Side-chain swaps in an antibody Fv modelled against an Ixodes COMM domain-containing protein

The binder, an antibody Fv, covered a largely helical surface near the N-terminus of a putative COMM domain-containing protein from Ixodes. This surface comprised two stretches of sequence, with small and aliphatic side chains lying among charged ones. All structures and outcomes described here were computed, not measured in an assay.

Target sequence: MEARSARILGGRPLEPVLADMRVLNKLSDDQFAELTDLALRFLVSKDWAALAEAVDAFAARHGANAALLRPCSKSLVLLAAEALRQNLGSAQVRRDLGSLSLDAAKAATLAERWAAAYSSRGARPNQLLDAQWKFGLTVASSEHELKSSFVQLKLCIEDRSAGDAPRDVHVEMSLPQFYSLCHEMEQAKRTLQSLHGS

Starting design: VH: EVQLVESGGGLVQPGGSLRLSCAASGFFLRRYNMHWVRQAPGKGLEWVAYIISYSDYAYYADSVKGRFTISADTSKNTAYLQMNSLRAEDTAVYYCARGLFPYYYFLTGMAYWGQGTLVTVSS VL: DIQMTQSPSSLSASVGDRVTITCRASQSIDNDLAWYQQKPGKAPKLLIYSASSLQSGVPSRFSGSRSGTDFTLTISSLQPEDFATYYCQQSNLFGPPTFGQGTKVEIK

Computed backbone of the complex, before any changes:
Amino acid sequence: MEARSARILGGRPLEPVLADMRVLNKLSDDQFAELTDLALRFLVSKDWAALAEAVDAFAARHGANAALLRPCSKSLVLLAAEALRQNLGSAQVRRDLGSLSLDAAKAATLAERWAAAYSSRGARPNQLLDAQWKFGLTVASSEHELKSSFVQLKLCIEDRSAGDAPRDVHVEMSLPQFYSLCHEMEQAKRTLQSLHGS
Amino acid sequence: EVQLVESGGGLVQPGGSLRLSCAASGFFLRRYNMHWVRQAPGKGLEWVAYIISYSDYAYYADSVKGRFTISADTSKNTAYLQMNSLRAEDTAVYYCARGLFPYYYFLTGMAYWGQGTLVTVSS
Amino acid sequence: DIQMTQSPSSLSASVGDRVTITCRASQSIDNDLAWYQQKPGKAPKLLIYSASSLQSGVPSRFSGSRSGTDFTLTISSLQPEDFATYYCQQSNLFGPPTFGQGTKVEIK
């Protein structure tokens, strides 16, 4: 019952995440820490193919089942990304992971590694250097609605976690989400302009 | 009622191919893991492959890796085993089986089984 | 790969006998072990999962236990319908699933 209220779950289905947590609990604490560090490198890019390759190598090194660990690693990335999106503190992340049945030591490790890598980012945001976008139309999908509009953004940012080196971030969003983003940016611009005359 | 019905078995020459089907009813395939297990005549059970239907990840026994491909088509509620480069030692009854609980898979066992389909590889 | 050594390969018993079958894993597998019953010409039937949990619809005369890497299936009072071949199967994270060689339980 408590697991359904975990904030880091977001809108994701509970039962696949619980299954992934049970698999992760079978790793040693050291193996879990290694997998966590490797998975967190993909938190922003969400390059699932590259993550899968890294997990296959991890599985080979430890004699583990890659087919089970691949979805687990994706769950780690998505849970950590939701924690970042909501700007959760490490204590809340740790409690939410425990409510999802992750072992206490492993929950502590993930929360600490996530906070060390990303918590300071929340207080000191990356610098946006450039933005590009294009519009698209989804004509068909395997499950639902045809003819959806979308926007693909390419954000060039100064990545503080990588020694301030520029990198590109690719984001896809619905057209309404894009308009909402533009509105919020314009409001922020007006706020900044009003402050400079004081 | 949960049911699994295998089909596609038959006689094939060494080096040939077959595609086995496992038609599922009474549950949604995408919520469960699905397995193929084989039994050579007069011999014990040998696990062949499984697929995690909700994530599409698959795992194979070393004896079939690179030759067999397990897949699932959730729109048809059917799992498949594509068997290529068949050898005489692949001769067996092939069972499909479903994991016990949704999302709690290979760590708990295979609760539901089909009746099997015979594959004979000989010249 | 994790090897499951099952013993005995066969046994003869009378109705009412207490029967035990063992499987030894080549390494730790926690409780990731299942027991199956198979009758000739039929698919296997799950009896026990997670080493000791009884599957729904399986009679309570069947039980499973673990001591380290040794696992035991016990039939407390053998019935006529229990003459079959029994398999253990591990499903641990650290390797592909593997079966024991099987134990044939025959009428004496």

Numbering is sequential along each chain; binder residues are marked VH or VL, and unmarked residues belong to the target. Initially, CDR-H2 lay along N65 to P71, CDR-H3 met E15, P16, R22 and L68, CDR-L1 paired two aspartates with K26, and CDR-L3 reached between the two stretches. Each design was built on and compared with the best so far, termed the template.

Design 1 made two CDR-H3 swaps, VH Y104->E and VH F106->L. The tyrosine had hydrogen-bonded to and lain against R22, and the phenylalanine had contacted L68. Judged against the starting design, the pair conferred improved predicted binding, and this became the template. VH E104 formed a salt bridge with R22, while VH L106 held no stable contact. Pairing the arginine with a carboxylate plausibly outweighed the lost aromatic contact, although neither swap was tested alone.

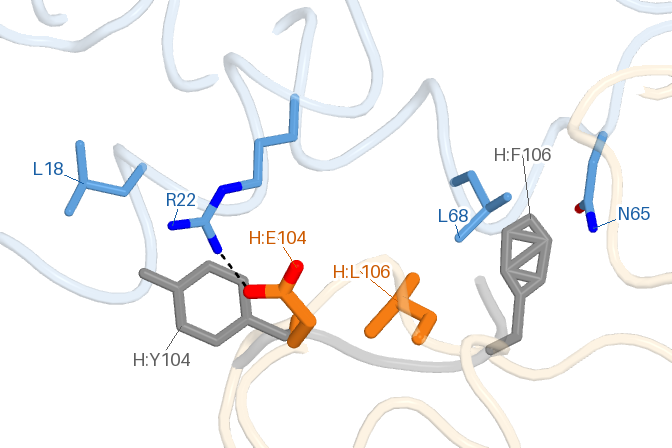
VH Y104->E and VH F106->L with target L18, R22, N65 and L68; old side chains are gray, new ones orange and target residues blue. Dashes in these pictures mark polar contacts in a single prediction; a bond that most other predictions lack is treated as absent in the text.

Design 2 combined VH Y50->R in CDR-H2 with VH Y103->F. The former tyrosine had hydrogen-bonded to N65, and the latter had rested on E15 and P16. Following these swaps, predicted binding was severely impaired. The binder could not be placed reliably, so no new contacts could be read. A long, charged arginine beside N65 seemed more likely to be disruptive than the loss of one hydroxyl.

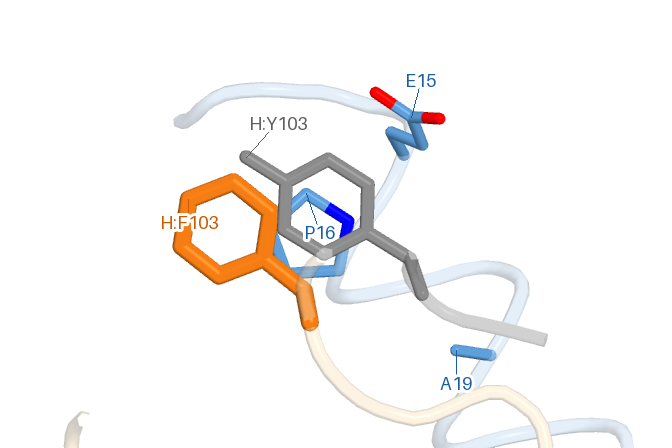
VH Y103->F with target E15, P16 and A19.

Design 3 introduced VH Y57->E and VH Y59->L in CDR-H2, whose rings had touched A67 and R70, and N65, respectively. The expected effect on affinity was beneficial, and both swaps were carried forward. VH E57 kept those contacts, reached P71 and formed a salt bridge with R70, while VH L59 stayed against N65. That asparagine lost its hydrogen bond to VH Y50 but gained bonds to the backbone of VL L93 and VL G95. A second acid–arginine pair was a likely contributor.

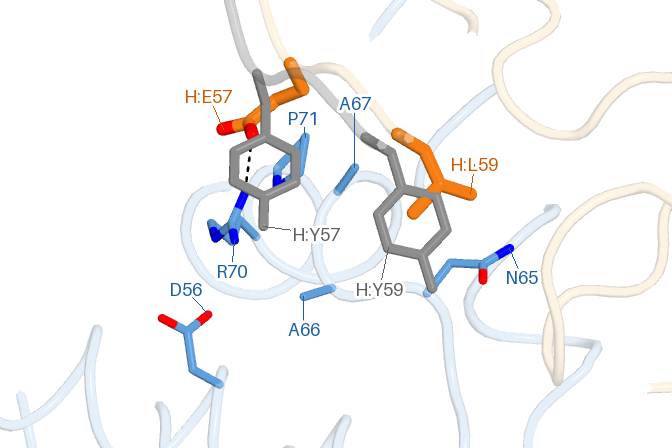
VH Y57->E and VH Y59->L with target D56, N65, A66, A67, R70 and P71.

Design 4 paired VH L59->H with VL D32->L. The leucine had lain against N65, and the CDR-L1 aspartate had formed a salt bridge with K26. Relative to the template, the swaps greatly diminished predicted binding. No dependable arrangement of the complex emerged. Leucine cannot balance a lysine's charge, which offered one explanation, though the histidine may also have fitted poorly.

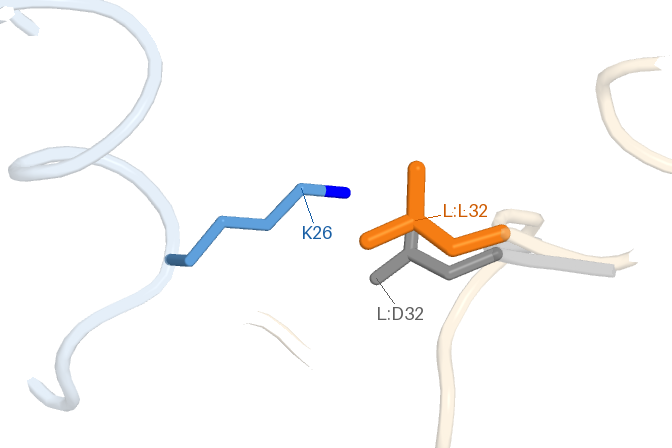
VL D32->L beside target K26, with the variant laid onto the earlier design's pose.

Design 5 made the CDR-L3 swaps VL L93->Y and VL F94->Y. The leucine had nestled among V23, K26, L27, L68 and L69, with its backbone hydrogen-bonded to N65; the phenylalanine had touched L27, Q31, H62 and A64. After the swaps, the complex showed sharply impaired modelled binding, and its geometry was uncertain. A larger, hydroxyl-bearing ring probably suited the mostly nonpolar pocket around VL L93 poorly.

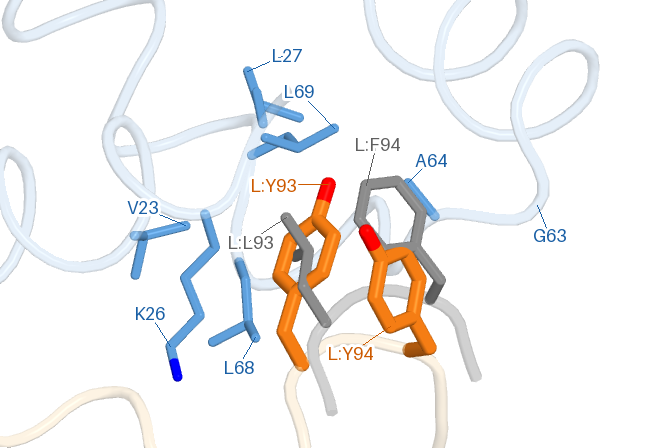
VL L93->Y and VL F94->Y with target V23, K26, L27, G63, A64, L68 and L69.

Design 6 combined VH E57->V with VL G95->Q. The glutamate had contacted A67 and P71 and paired with R70, and the glycine backbone had hydrogen-bonded to N65. The predicted effect on affinity was strongly detrimental, with no credible binding position found. Valine could not keep the salt bridge, and a side chain in place of glycine may have crowded or reshaped CDR-L3.

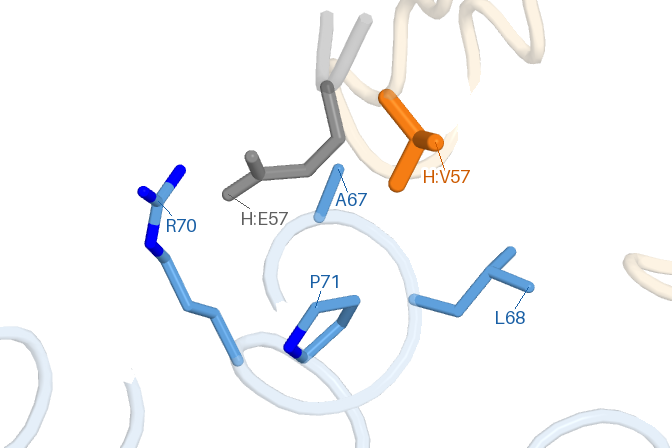
VH E57->V with target A67, L68, R70 and P71.

Design 7 altered the same partners of R70 and N65, with VH E57->Y and VL G95->K. Compared with the template, it was predicted to bind far more weakly, and the binder's placement was unresolved. Tyrosine at VH 57 had been compatible with the starting complex, so suspicion fell more on replacing the glycine, although the salt bridge was also forfeited.

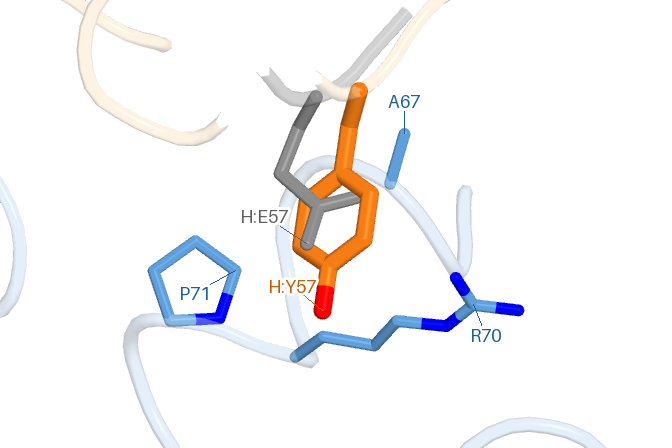
VH E57->Y with target A67, R70 and P71.

Design 8 introduced VH Y54->I and VL F94->H. In the template, the tyrosine had no persistent target contact, whereas the phenylalanine lay against L27, Q31, H62 and A64. Following the swaps, predicted binding was impaired. VH I54 likewise stayed clear of the target. VL H94 hydrogen-bonded to Q31 and retained A64 but no longer covered L27 or H62, suggesting that the new bond did not repay the lost packing.

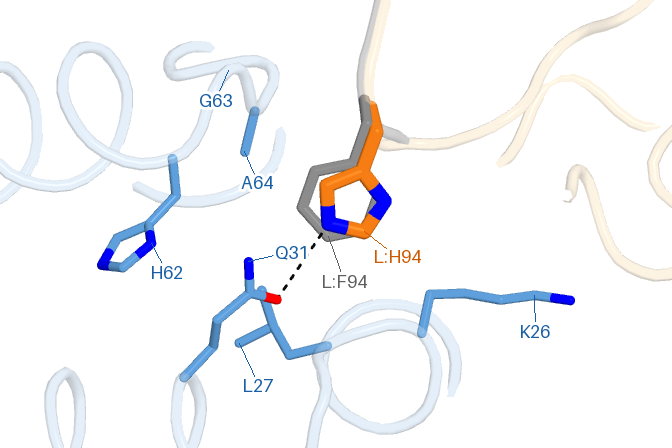
VL F94->H with target K26, L27, Q31, H62, G63 and A64.

Design 9 paired VH Y54->K, at that same unengaged position, with VH Y103->D. The CDR-H3 tyrosine had rested on E15 and P16 and made a backbone hydrogen bond to R22. The expected effect on affinity was detrimental. Neither new residue engaged the target consistently; VH E57 also lost P71, and two CDR-L3 backbone bonds to N65 disappeared. Aspartate was probably too short to cover P16 and may have been repelled by E15.

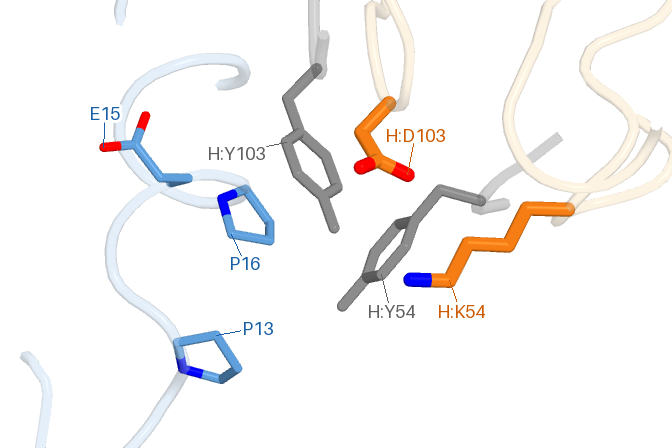
VH Y103->D and VH Y54->K with target P13, E15 and P16.

Design 10 combined VH E104->R with VL G95->T, replacing the salt-bridge partner of R22 and the glycine bonded to N65. Against the template, the pair conferred much weaker predicted binding. No trustworthy complex was obtained. Setting arginine opposite arginine would turn attraction into repulsion, but the glycine swap could equally have been responsible.

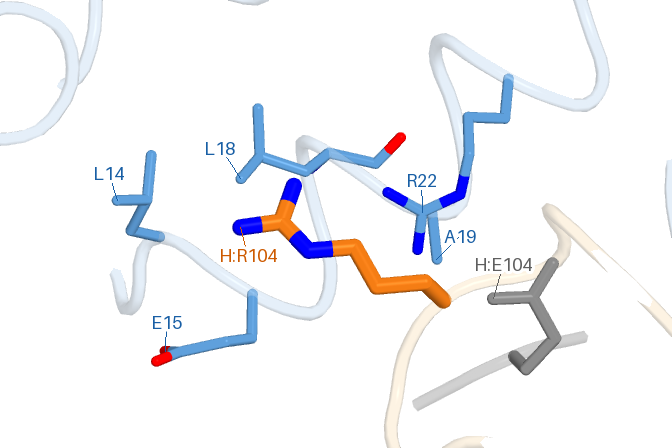
VH E104->R with target L14, E15, L18, A19 and R22, with the variant laid onto the earlier design's pose.

Design 11 made the swaps VH S53->P and VL F94->Y. The serine had no lasting target contact, and the phenylalanine had touched L27, Q31, H62 and A64. With these changes, the complex showed improved predicted binding and became the template. VL Y94 lay against Q31 and A64 and hydrogen-bonded to both Q31 and the K26 backbone. VH P53 made no stable contact, VH S55 gained P71, and VL L93 lost V23. Tyrosine apparently offered polar bonds while keeping a full-sized ring, though proline may have helped by stiffening CDR-H2. The result pointed to VL L93->Y as the likelier problem in design 5.

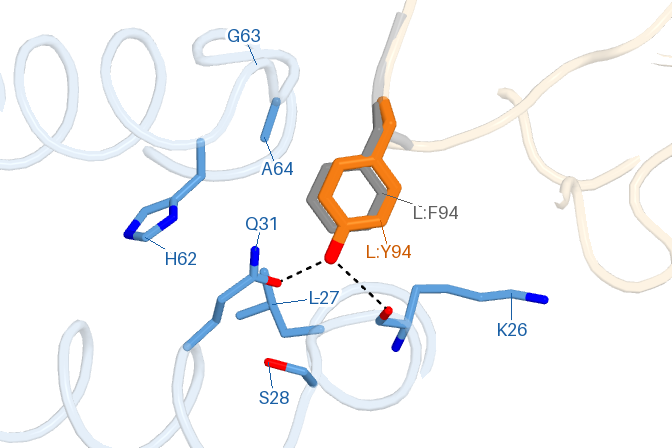
VL F94->Y with target K26, L27, S28, Q31, H62, G63 and A64.

Design 12 introduced VH Y103->I and VL Y94->Q, removing the ring over E15 and P16 and the ring bonded to Q31 and K26. The predicted effect on affinity was severely detrimental. VH I103 preserved both contacts, but VL Q94 only grazed Q31, G63 and A64, and VH Y105 lost L68. A flexible amide seemed unable to replace the packing and hydrogen bonds of the VL tyrosine.

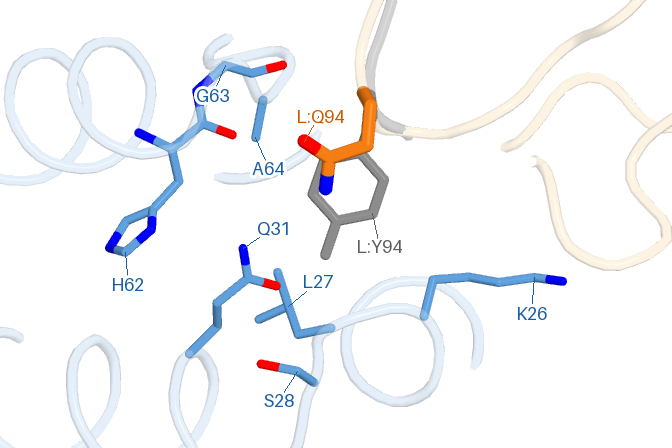
VL Y94->Q with target K26, L27, S28, Q31, H62, G63 and A64.

Design 13 paired VH Y103->F with VL L93->F. The tyrosine had covered E15 and P16; the leucine had contacted K26, L27, A64, L68 and L69 and shared a backbone hydrogen bond with N65. Judged against the template, the swaps diminished predicted binding. VH F103 kept its contacts and added a backbone bond to R22, making it a less likely cause of the large loss in design 2. VL F93 additionally touched V23 and N65 but lost the backbone bond, and VH Y105 left L68. The bulkier ring may have wedged the surfaces apart.

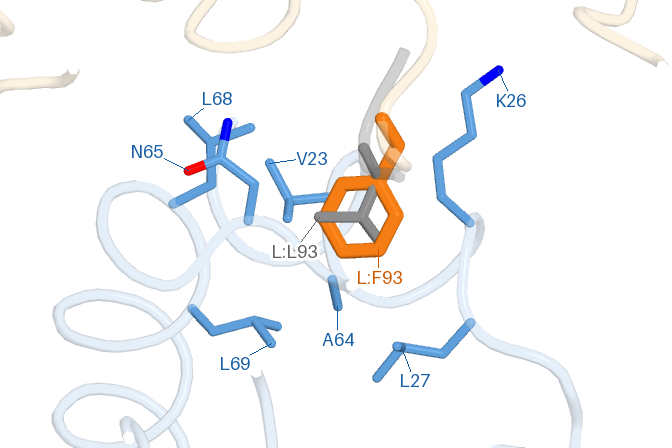
VL L93->F with target V23, K26, L27, A64, N65, L68 and L69.

Design 14 combined VH L107->Q with VL P96->T, at positions without sustained target contact. Following the swaps, predicted binding was essentially unchanged, and the template was retained. Neither new residue engaged the target, while VH L59 gained A67 and VL L93 lost A64. Both positions appeared to tolerate these uncharged polar side chains.

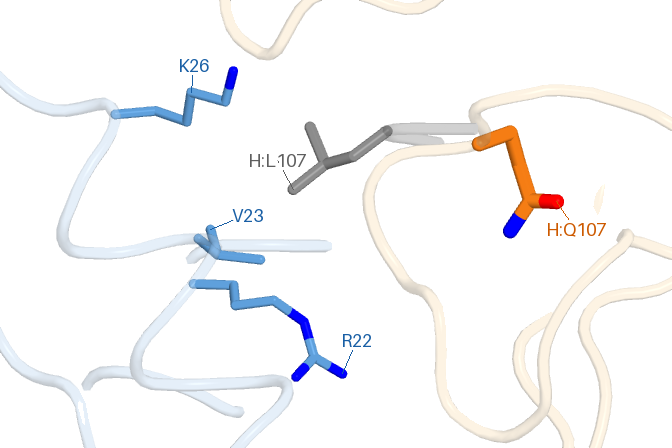
VH L107->Q with target R22, V23 and K26.

Design 15 introduced VH L107->D and VL G95->Q. The leucine had no regular target partner, and the glycine now only brushed G63. The expected effect on affinity was strongly detrimental, and the binder had no reliable placement. These sparse contacts did not explain the loss. However, every design replacing this glycine had fared similarly, suggesting a need for its small size or backbone freedom, although it was never swapped alone.

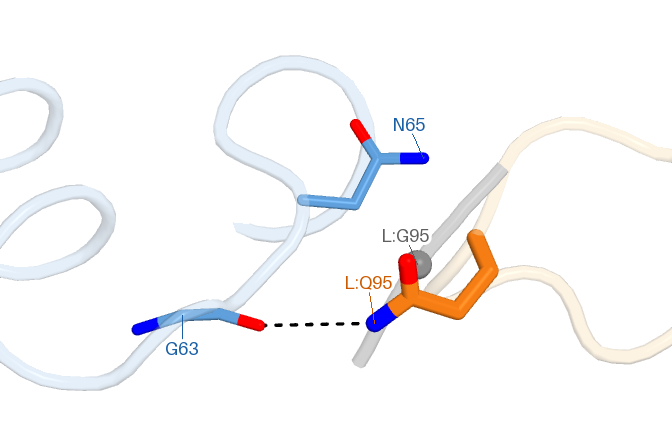
VL G95->Q with target G63 and N65.

Design 16 made the swaps VH S55->D and VH Y105->V. The serine had touched P71, and the tyrosine had lain across A19, V23 and L68. Relative to the template, the pair conferred improved predicted binding and was kept. VH D55 remained on P71 but approached the like-charged D20, and VH V105 retained only L68. The contacts offered no clear reason for the gain; the smaller valine may have let CDR-H3 settle more closely.

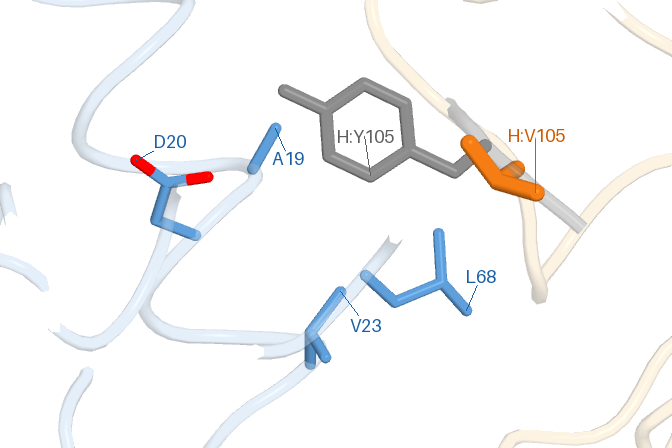
VH Y105->V with target A19, D20, V23 and L68.

Design 16 was the best overall, with a confidently modelled interface and far better predicted binding than the start. It carried VH S53->P, S55->D, Y57->E, Y59->L, Y104->E, Y105->V and F106->L, together with VL F94->Y. In this complex, VH R31 paired with E15, VH Y50 hydrogen-bonded to N65, and VH L106 contacted V23, K26 and L68.

Final design: VH: EVQLVESGGGLVQPGGSLRLSCAASGFFLRRYNMHWVRQAPGKGLEWVAYIIPYDDEALYADSVKGRFTISADTSKNTAYLQMNSLRAEDTAVYYCARGLFPYEVLLTGMAYWGQGTLVTVSS VL: DIQMTQSPSSLSASVGDRVTITCRASQSIDNDLAWYQQKPGKAPKLLIYSASSLQSGVPSRFSGSRSGTDFTLTISSLQPEDFATYYCQQSNLYGPPTFGQGTKVEIK

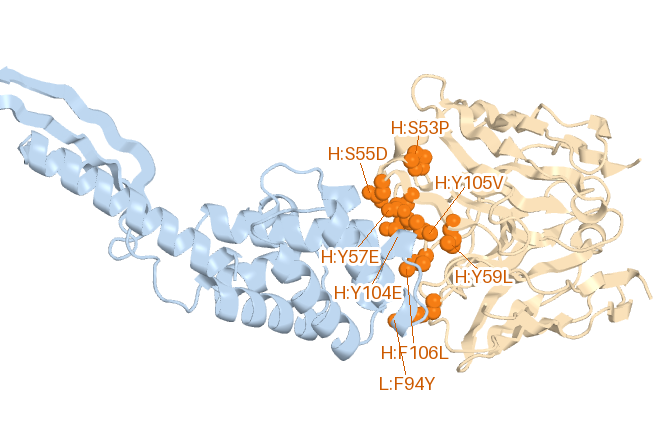
The whole final complex, with the target pale blue, the binder pale orange and side chains differing from the start as orange spheres.

Because swaps came in pairs, individual preferences remained inferences. The predictions favored carboxylates opposite the target's basic residues: VH E104 at R22, VH E57 at R70, and VL D30 and D32 at K26. They favored aliphatic side chains around L68, supplied by VL L93, VH V105 and VH L106, and tyrosine at VL 94 to pack and hydrogen-bond at Q31. E15 and P16 suited a large side chain such as VH Y103, while the N65 region suited VH Y50, VH L59 and glycine at VL 95. The predictions argued against removing or reversing the paired charges, placing an acid at VH 103 or an aromatic ring at VL 93, shrinking the ring at VL 94, and adding a side chain at VL 95.